The target was an FCP1 homology domain-containing protein.

Target sequence: MNEAVGVCYCDFDGCLHDDAVFWHPRRGIYIGTPGRTLFEWMPILEDLLAPHPRVSLVLSTSWVRMRDFQFAKRKLSPSLQERVIGATFHNRAMRKDEFDNMTRGQQILADVERRSPKNWFAIDNDNSGWPAHLKEHLVLTQDHLGLSEPRVQDEVEKILGTWLQTSAKATSES

Starting binder: MSKKELEKLLDEVVDKLEEYHIPKDPKGMEIVLRKIIIKAYEEGLITEKEKEELLKFVKEMLS

The two are predicted to dock like this:
């Protein structure tokens, strides 16, 4: 935490896999789109973050609210799990109905206010409730392409590159 | 019916009516599960009593 250069708020549905995600009482959460699989775009996030070991993840996915934090976290690869420092929903600190009534933007910005990260951005296909002056922090994905879209990958790389340059400058000035 | 018996019955009903995709959010989940339960009754897969018990179970599970 104290050495983190910044935080990536990471959604699952429409980001790490296609947005057509459904529930089954025995099988759990599954993708309804033929040819798509859960987390198929997760390796792209791993590659984007690999040059940036001090970037932390906060889970901004509904999977935390629908199940729990550990359930959502365990779906990630081990390397991504090591980066996770929390989620936008915290079941002991927040009322479920209050959280459910927030837009996605409100959910993320409430965590940003609580966590006060030095740098941050969000990967999300949902732009509801994002103030215009903060939209540069949102890497908006398309529901069916998520992180597989080259524009999205380029935008993430640019943001992280900027953080790396800023962090290196700060270290050399000490 | 016990909670475990209701969970098993719900699972069987959902499996038999595979054309439904249940949303992952609680509100959408309740709406679609109710449709599945009513359809199961209409198709004779469950009794009227089982339908009413499952509808109550789903409401309580998701409240």
């Amino acid at each position: 935490m104290n050495e983190a250069v910044g935080v990536c708020y990471c959604d699952f549905d429409g980001c790490l896999h296609d947005d057509a995600v459904f529930w089954h009482p025995r099988r759990g959460i599954y993708i309804g789109t033929p040819g798509r699989t859960l987390f198929e775009w997760m390796p792209i996030l791993e590659d984007l973050l690999a040059p940036h070991p001090r970037v932390s993840l906060v889970l901004s996915t509904s999977w935390v609210r629908m199940r729990d934090f550990q359930f959502a976290k365990r779906k990630l690869s081990p390397s991504l799990q090591e980066r996770v420092i929390g989620a936008t929903f915290h079941n002991r600190a927040m009322r479920k109905d209050e959280f459910d009534n927030m837009t996605r933007g409100q959910q993320i910005l409430a965590d940003v206010e609580r966590r006060s990260p030095k740098n941050w951005f969000a990967i999300d296909n949902d732009n509801s409730g994002w103030p215009a002056h903060l939209k540069e922090h949102l890497v908006l994905t398309q529901d069916h392409l998520g992180l597989s879209e080259p524009r999205v990958q380029d935008e993430v790389e640019k943001i992280l590159g900027t953080w790396l340059q800023t962090s290196a400058k700060a270290t050399s000035e000490s | 019916m016990s909670k475990k018996e209701l969970e098993k019955l719900l699972d069987e009903v959902v499996d038999k009516l595979e054309e439904y995709h249940i949303p992952k959010d609680p509100k959408g989940m309740e709406i679609v599960l109710r449709k599945i339960i009513i359809k199961a009754y209409e198709e004779g897969l469950i009794t009227e009593k089982e339908k009413e018990e499952l509808l109550k179970f789903v409401k309580e599970m998701l409240s």

Every structure and binding outcome here was computed, and none was measured.

## Variant 1

We began with p.Ser63Asn at the binder's tail, where the serine had no steady hold on the target. On the matter of this mutation, predicted binding was essentially unaffected, and the starting design remained the incumbent. Asn63 made a backbone hydrogen bond with target Lys96, but binder Pro26 slipped off target Met66, perhaps an even trade.

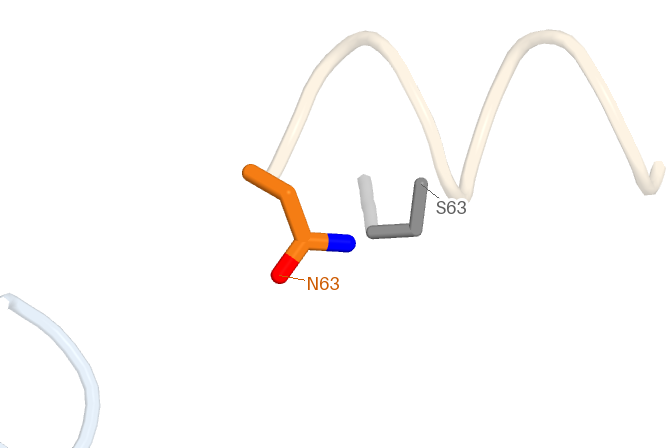
The p.Ser63Asn site, with no target residue near enough to draw; close-ups show old side chains in gray, new ones in orange and target residues in blue. These views use one predicted model apiece and draw its polar contacts as dashes; a bond that most other predictions lack is treated as absent in the text.

## Variant 2

Next came p.Ile22Arg, in the loop after the binder's first helix. Ile22 had lain against target Trp23 and hydrogen-bonded to it, backbone to backbone. The model suggested that the mutation left affinity far lower than before. No reliable complex emerged. A long, charged side chain was probably a poor substitute for a branched hydrocarbon beside that tryptophan.

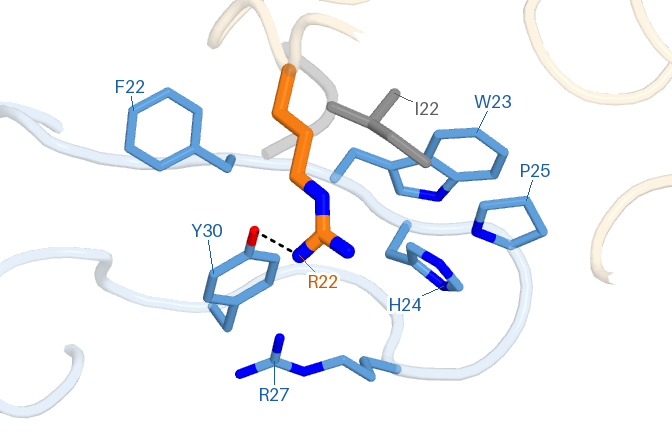
The p.Ile22Arg site with target Phe22, Trp23, His24 and Tyr30.

## Variant 3

One step along the loop, p.Pro23His replaced a proline that only grazed target Phe22 and Trp23. Placed in the incumbent, it shifted predicted binding very unfavorably. The binder could not be positioned with confidence. So light a contact hardly explained this; proline's ring may instead have held the loop in shape.

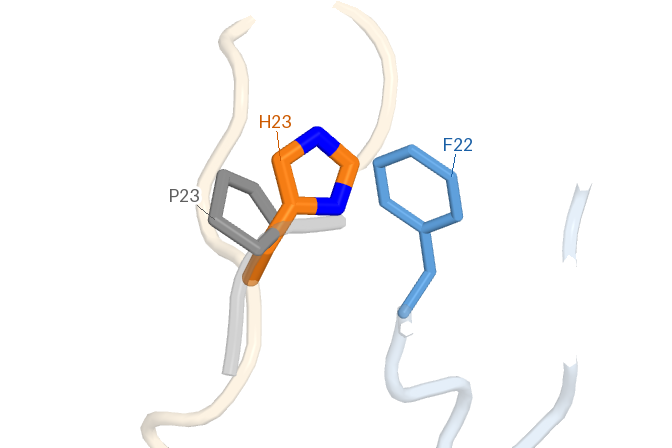
The p.Pro23His site beside target Phe22.

## Variant 4

In p.Asp11Glu/p.Met29His, the binder's first helix gave up an aspartate salt-bridged to target Arg26, and its second helix a methionine resting on target Trp23. There was reason to expect much stronger binding, and this variant became the incumbent.

Glu11 now leaned on target Pro25, while His29 reached both Trp23 and Met66. Binder Lys24 gained a backbone-to-backbone hydrogen bond with target Val21 and packing against Phe22 and Ile29, although binder Leu33 left Trp23. A better-seated loop may have been the benefit, but neither mutation could be credited separately.

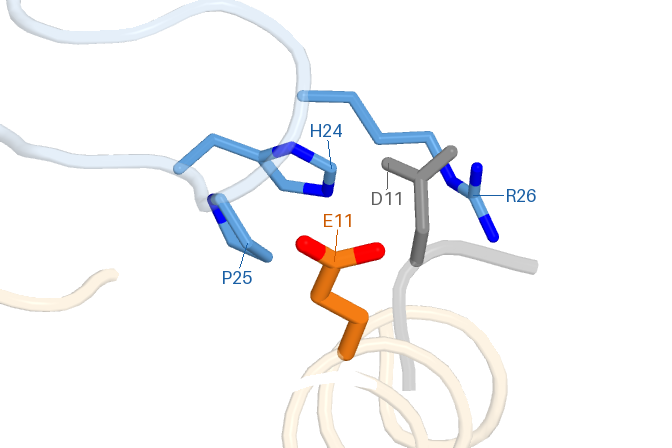
The p.Asp11Glu site with target His24, Pro25 and Arg26.

## Variant 5

With p.Pro23Leu/p.Ser63Arg, two lightly engaged binder residues changed: Pro23 had brushed target Val21, Phe22 and Trp23, and Ser63 had brushed Lys96. Here, predicted binding suffered badly. No credible pose was found. This again fitted a structural role for the proline, though an arginine near the target's lysine could also have contributed.

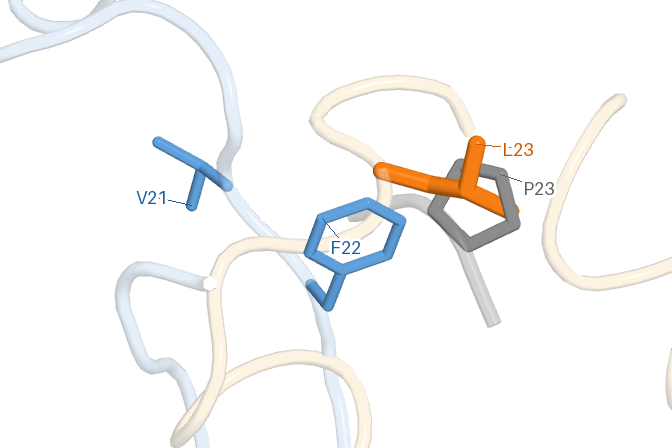
The p.Pro23Leu site, laid onto the incumbent's pose, with target Val21 and Phe22.

## Variant 6

Then came p.Ile22Lys/p.Lys24His/p.His29Arg/p.Met61Thr. Binder Ile22 and His29 had shared target Trp23, and Met61 had skimmed Lys96. Binder Lys24 had formed a salt bridge with target Asp13, hydrogen bonds with Val21 and Ser62, and packing that included Ile29 and Trp63.

The model put affinity far below the incumbent's. It offered no dependable pose. Positive charges at two positions touching Trp23 were plausible culprits, but the blame could not be assigned.

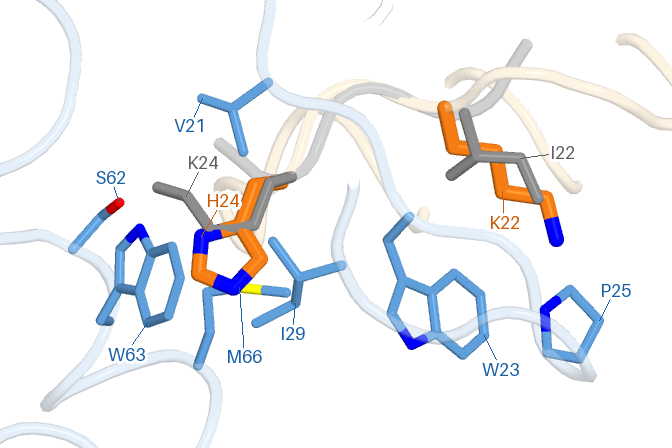
The p.Lys24His/p.Ile22Lys sites with target Val21, Trp23, Ile29 and Trp63.

## Variant 7

In the binder's first helix, p.Glu11Leu replaced the glutamate lying against target Pro25. Introduced into the incumbent, it moved predicted binding sharply for the worse. Leu11 still touched Pro25, and binder Lys24 lost its packing on target Phe22, a small change for so large a drop. Possibly an acid mattered near target Arg26, even without a steady salt bridge.

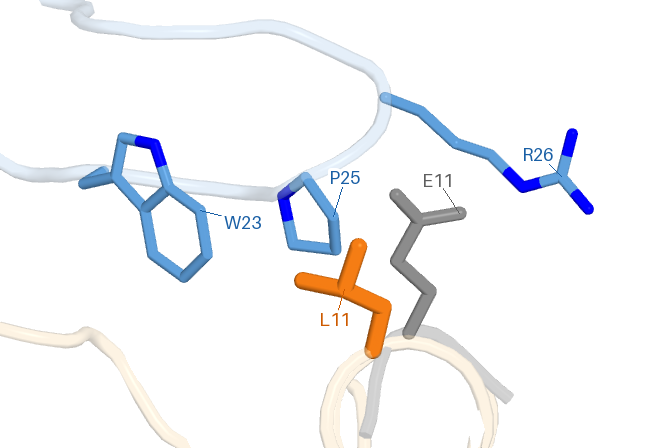
The p.Glu11Leu site with target Trp23, Pro25 and Arg26.

## Variant 8

In p.Glu11Leu/p.Asp25Ser, that replacement beside target Pro25 was paired with one at binder Asp25, which had scarcely reached target Ser62. Much weaker binding was to be expected. This time even the pose was uncertain. The serine evidently offered no rescue, and its own effect remained unknown.

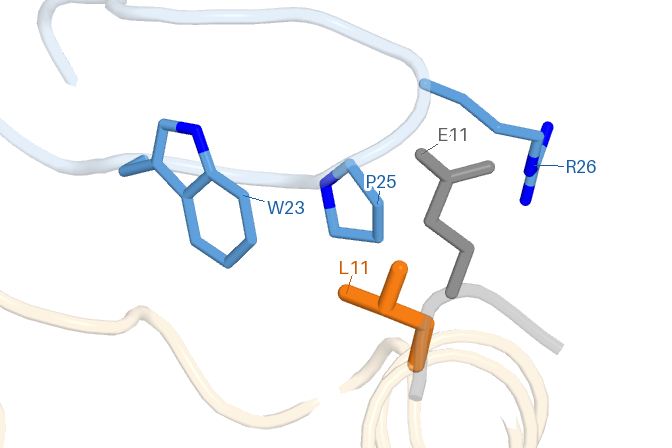
The p.Glu11Leu site in the double mutant, with target Trp23, Pro25 and Arg26.

## Variant 9

We turned to p.Asp15Glu/p.His21Val/p.Pro26Gly/p.Leu62Met. Binder Asp15 had bonded to target His24 and Arg26, and His21 had rested on Phe22. Binder Pro26 had nestled against target Arg65, Met66 and Asp100, while Leu62 had touched Met66 and made a backbone hydrogen bond with Arg65.

For this combination, predicted binding deteriorated greatly. No trustworthy arrangement appeared. Glycine would remove both packing surface and rigidity at the start of the second helix, though any of the mutations might have been responsible.

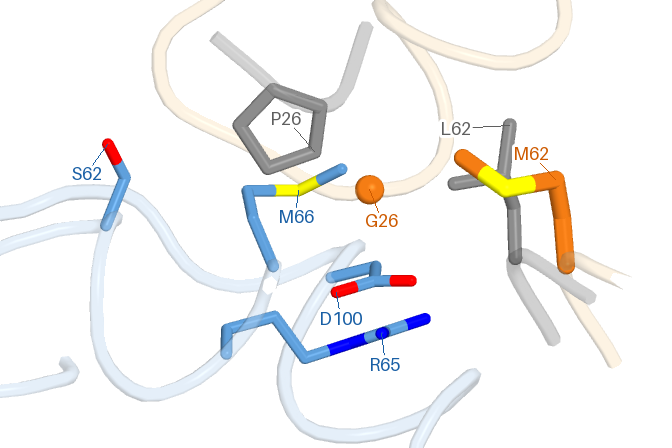
The p.Pro26Gly/p.Leu62Met sites with target Ser62, Arg65, Met66 and Asp100.

## Variant 10

The mutations p.Asp15Glu/p.Ile22Phe/p.Lys24Ile/p.Ser63Arg altered the binder's links to target His24 and Arg26, its partner for Trp23, its lysine reaching Asp13, and its tail near Lys96. The model suggested that they left affinity much reduced.

Binder Phe22 preserved the contacts with Trp23. Ile24 still packed against target Val21, Ile29 and Trp63, but lacked the lysine's salt bridge and hydrogen bonds. Glu15 made only glancing contact and Arg63 nothing steady, while Glu11 left target Pro25 and Leu62 lost its bond to Arg65. These accumulated losses probably explained the decline.

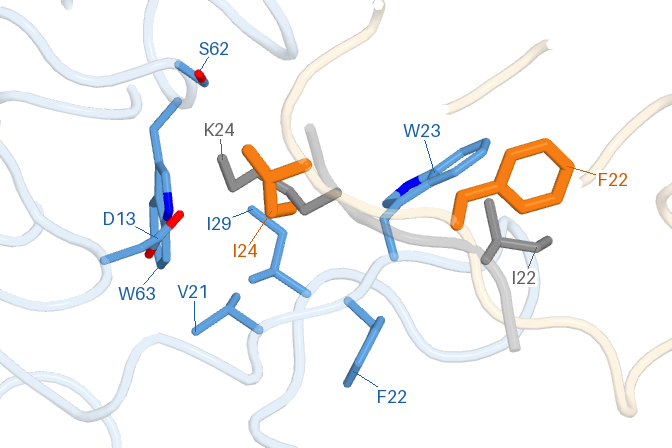
The p.Lys24Ile/p.Ile22Phe sites with target Asp13, Val21, Trp23, Ile29 and Trp63.

## Variant 11

In p.Val14Gln/p.Pro26Thr, binder Val14 had sat against target Pro25, and binder Pro26 against Arg65, Met66 and Asp100. Placed in the incumbent, the pair shifted computed binding strongly downward. The complex could not be modelled confidently. Both mutations put polar groups where hydrocarbon had packed, and either may have been costly.

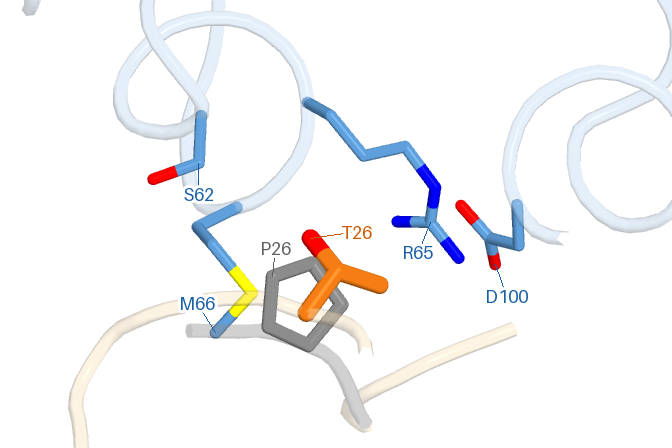
The p.Pro26Thr site with target Ser62, Arg65, Met66 and Asp100.

## Variant 12

Next was p.Asp15Tyr/p.Ile22Met/p.Pro26Tyr/p.His29Tyr. The old binder residues had engaged, respectively, target His24 and Arg26; Trp23; the patch around Arg65; and Trp23 with Met66. We had reason to expect far weaker binding. No convincing pose resulted. The bulky tyrosines may have crowded the interface, although that could not be separated from losing Pro26.

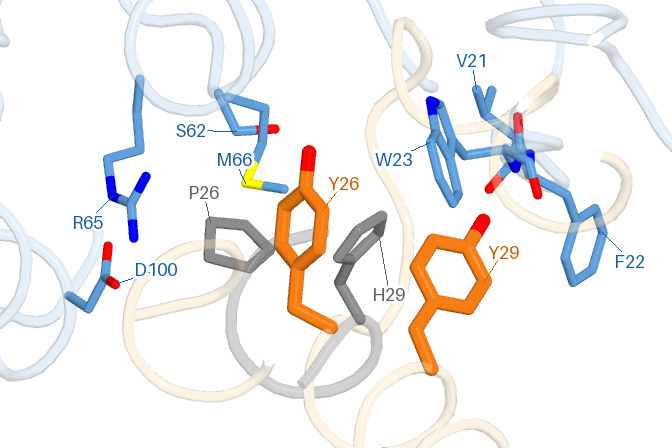
The p.Pro26Tyr/p.His29Tyr sites, laid onto the incumbent's pose, with target Trp23, Arg65, Met66 and Asp100.

## Variant 13

The single mutation p.Lys24Tyr replaced the binder lysine that paired with target Asp13 and lay among Val21, Phe22, Ile29 and Trp63. On this one, predicted binding improved, giving us a new incumbent.

Tyr24 gave up the salt bridge but kept the backbone bond to Val21. It packed against target Val21, Trp23, Ile29, Trp63 and Met66, and made a backbone hydrogen bond with Ser62. Binder Pro23 settled onto target Phe22, while Asp15 lost its bond to His24. A broad aromatic ring likely filled this mostly hydrophobic pocket better than lysine. The smaller histidine and isoleucine had been tried only alongside other mutations.

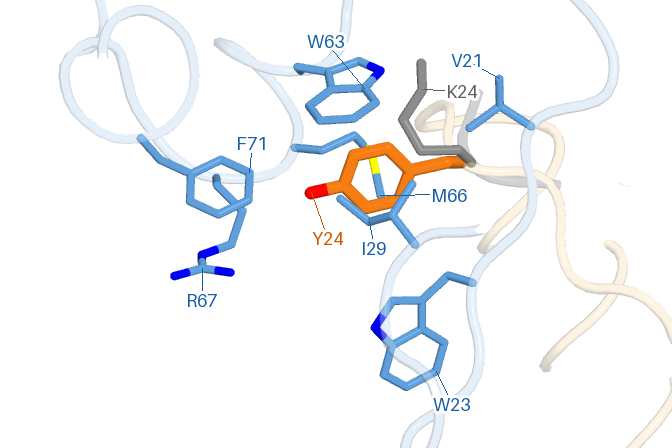
The p.Lys24Tyr site with target Val21, Trp23, Ile29, Trp63 and Met66.

## Variant 14

Then came p.Asp15Val/p.Ile22Val/p.His29Met/p.Ser63Asn. Binder Asp15 had retained its salt bridge to target Arg26, Ile22 had held Trp23, His29 had spanned Trp23 and Met66, and Ser63 had just reached Lys96. The model suggested that affinity was higher than before, and this variant took over as the incumbent.

Val15 traded the salt bridge for packing against target Pro25 and Arg26. Val22 and the restored Met29 maintained their predecessors' contacts, Asn63 stayed peripheral, and binder Pro23 eased off target Phe22. Extra nonpolar contact at position 15 was a plausible source of the gain, but was never isolated. Histidine at position 29 was evidently dispensable.

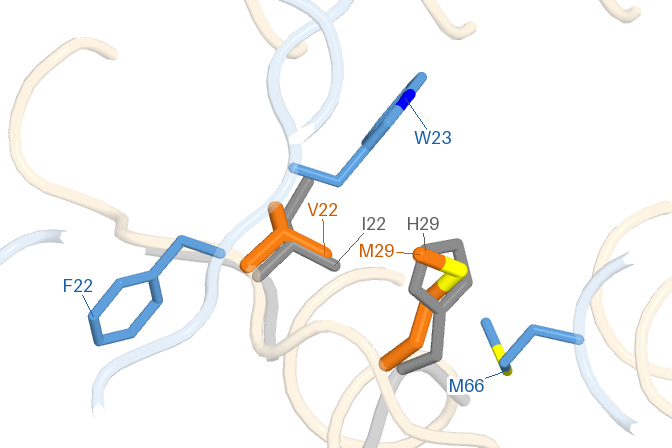
The p.Ile22Val/p.His29Met sites with target Phe22, Trp23 and Met66.

## Variant 15

With p.Val14Ile/p.Asp25Gln, we revisited the binder valine on target Pro25 and the aspartate at the fringe of Ser62 and Met66. In the incumbent, these mutations left predicted binding about where it was, and they were not kept. Ile14 additionally reached target Trp23, Gln25 remained marginal, and binder Lys27 hydrogen-bonded to target Asn101. The added contacts brought no evident advantage.

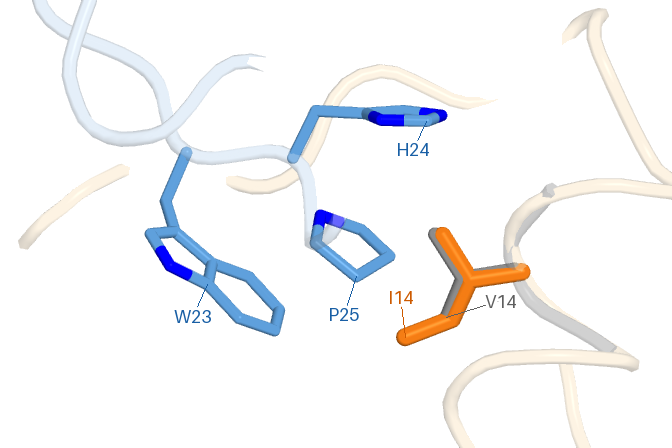
The p.Val14Ile site with target Trp23, His24 and Pro25.

## Variant 16

In the binder's second helix, p.Met29Val shortened the side chain spanning target Trp23 and Met66. There was reason to expect that this made binding weaker. Val29 held Met66 but lost Trp23, despite gains elsewhere as binder Pro23 met target Phe22 and Pro26 met Ser62. Valine probably lacked the reach of methionine or histidine, and its branching also suits helices less well.

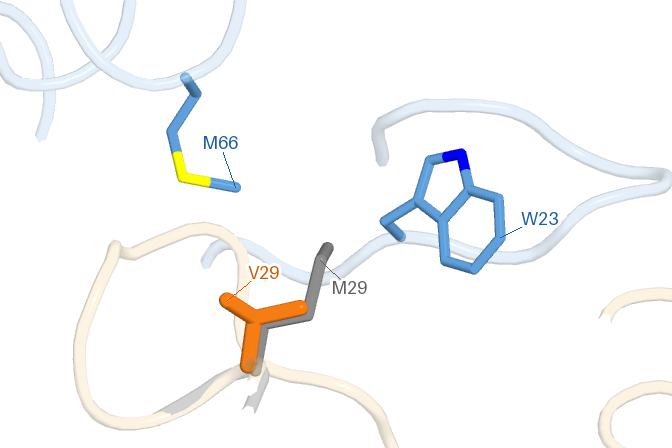
The p.Met29Val site with target Trp23 and Met66.

## What the target wanted

The best design was variant 14, which carried p.Asp11Glu/p.Asp15Val/p.Ile22Val/p.Lys24Tyr/p.Ser63Asn relative to the start. Its interface was confidently modelled, and its predicted binding was far better than the starting design's.

Final binder: MSKKELEKLLEEVVVKLEEYHVPYDPKGMEIVLRKIIIKAYEEGLITEKEKEELLKFVKEMLN

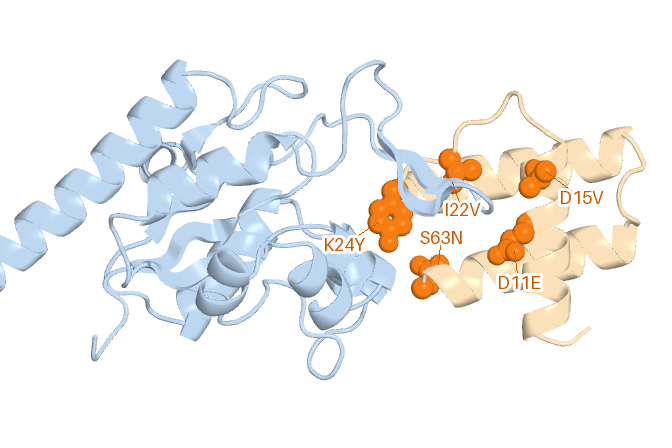
The final complex, with the target pale blue, the binder pale orange and side chains differing from the start shown as orange spheres.

The predictions favored a binder loop fastened to the target's strand by backbone hydrogen bonds, from position 22 to Trp23 and from position 24 to Val21. They favored valine or isoleucine at 22, and tyrosine at 24 to fill the pocket of target Val21, Ile29, Trp63 and Met66. Position 29 did best with an uncharged side chain, methionine or histidine, able to span target Trp23 and Met66.

Around that core, the preferred first helix presented Glu11 and small hydrophobic residues at 14 and 15 to target Pro25 and Arg26. Binder His21 covered target Phe22, while Pro26 and Leu62 held the region around Arg65. Position 63 accepted serine or asparagine.

The predictions argued against arginine at 22, leucine at 11 and valine at 29. They also discouraged replacing Pro23 or Pro26, though Pro26 was only ever changed in combination. The starting salt bridges proved expendable in the models, which favored close packing around the target's exposed strand and the pocket beside it.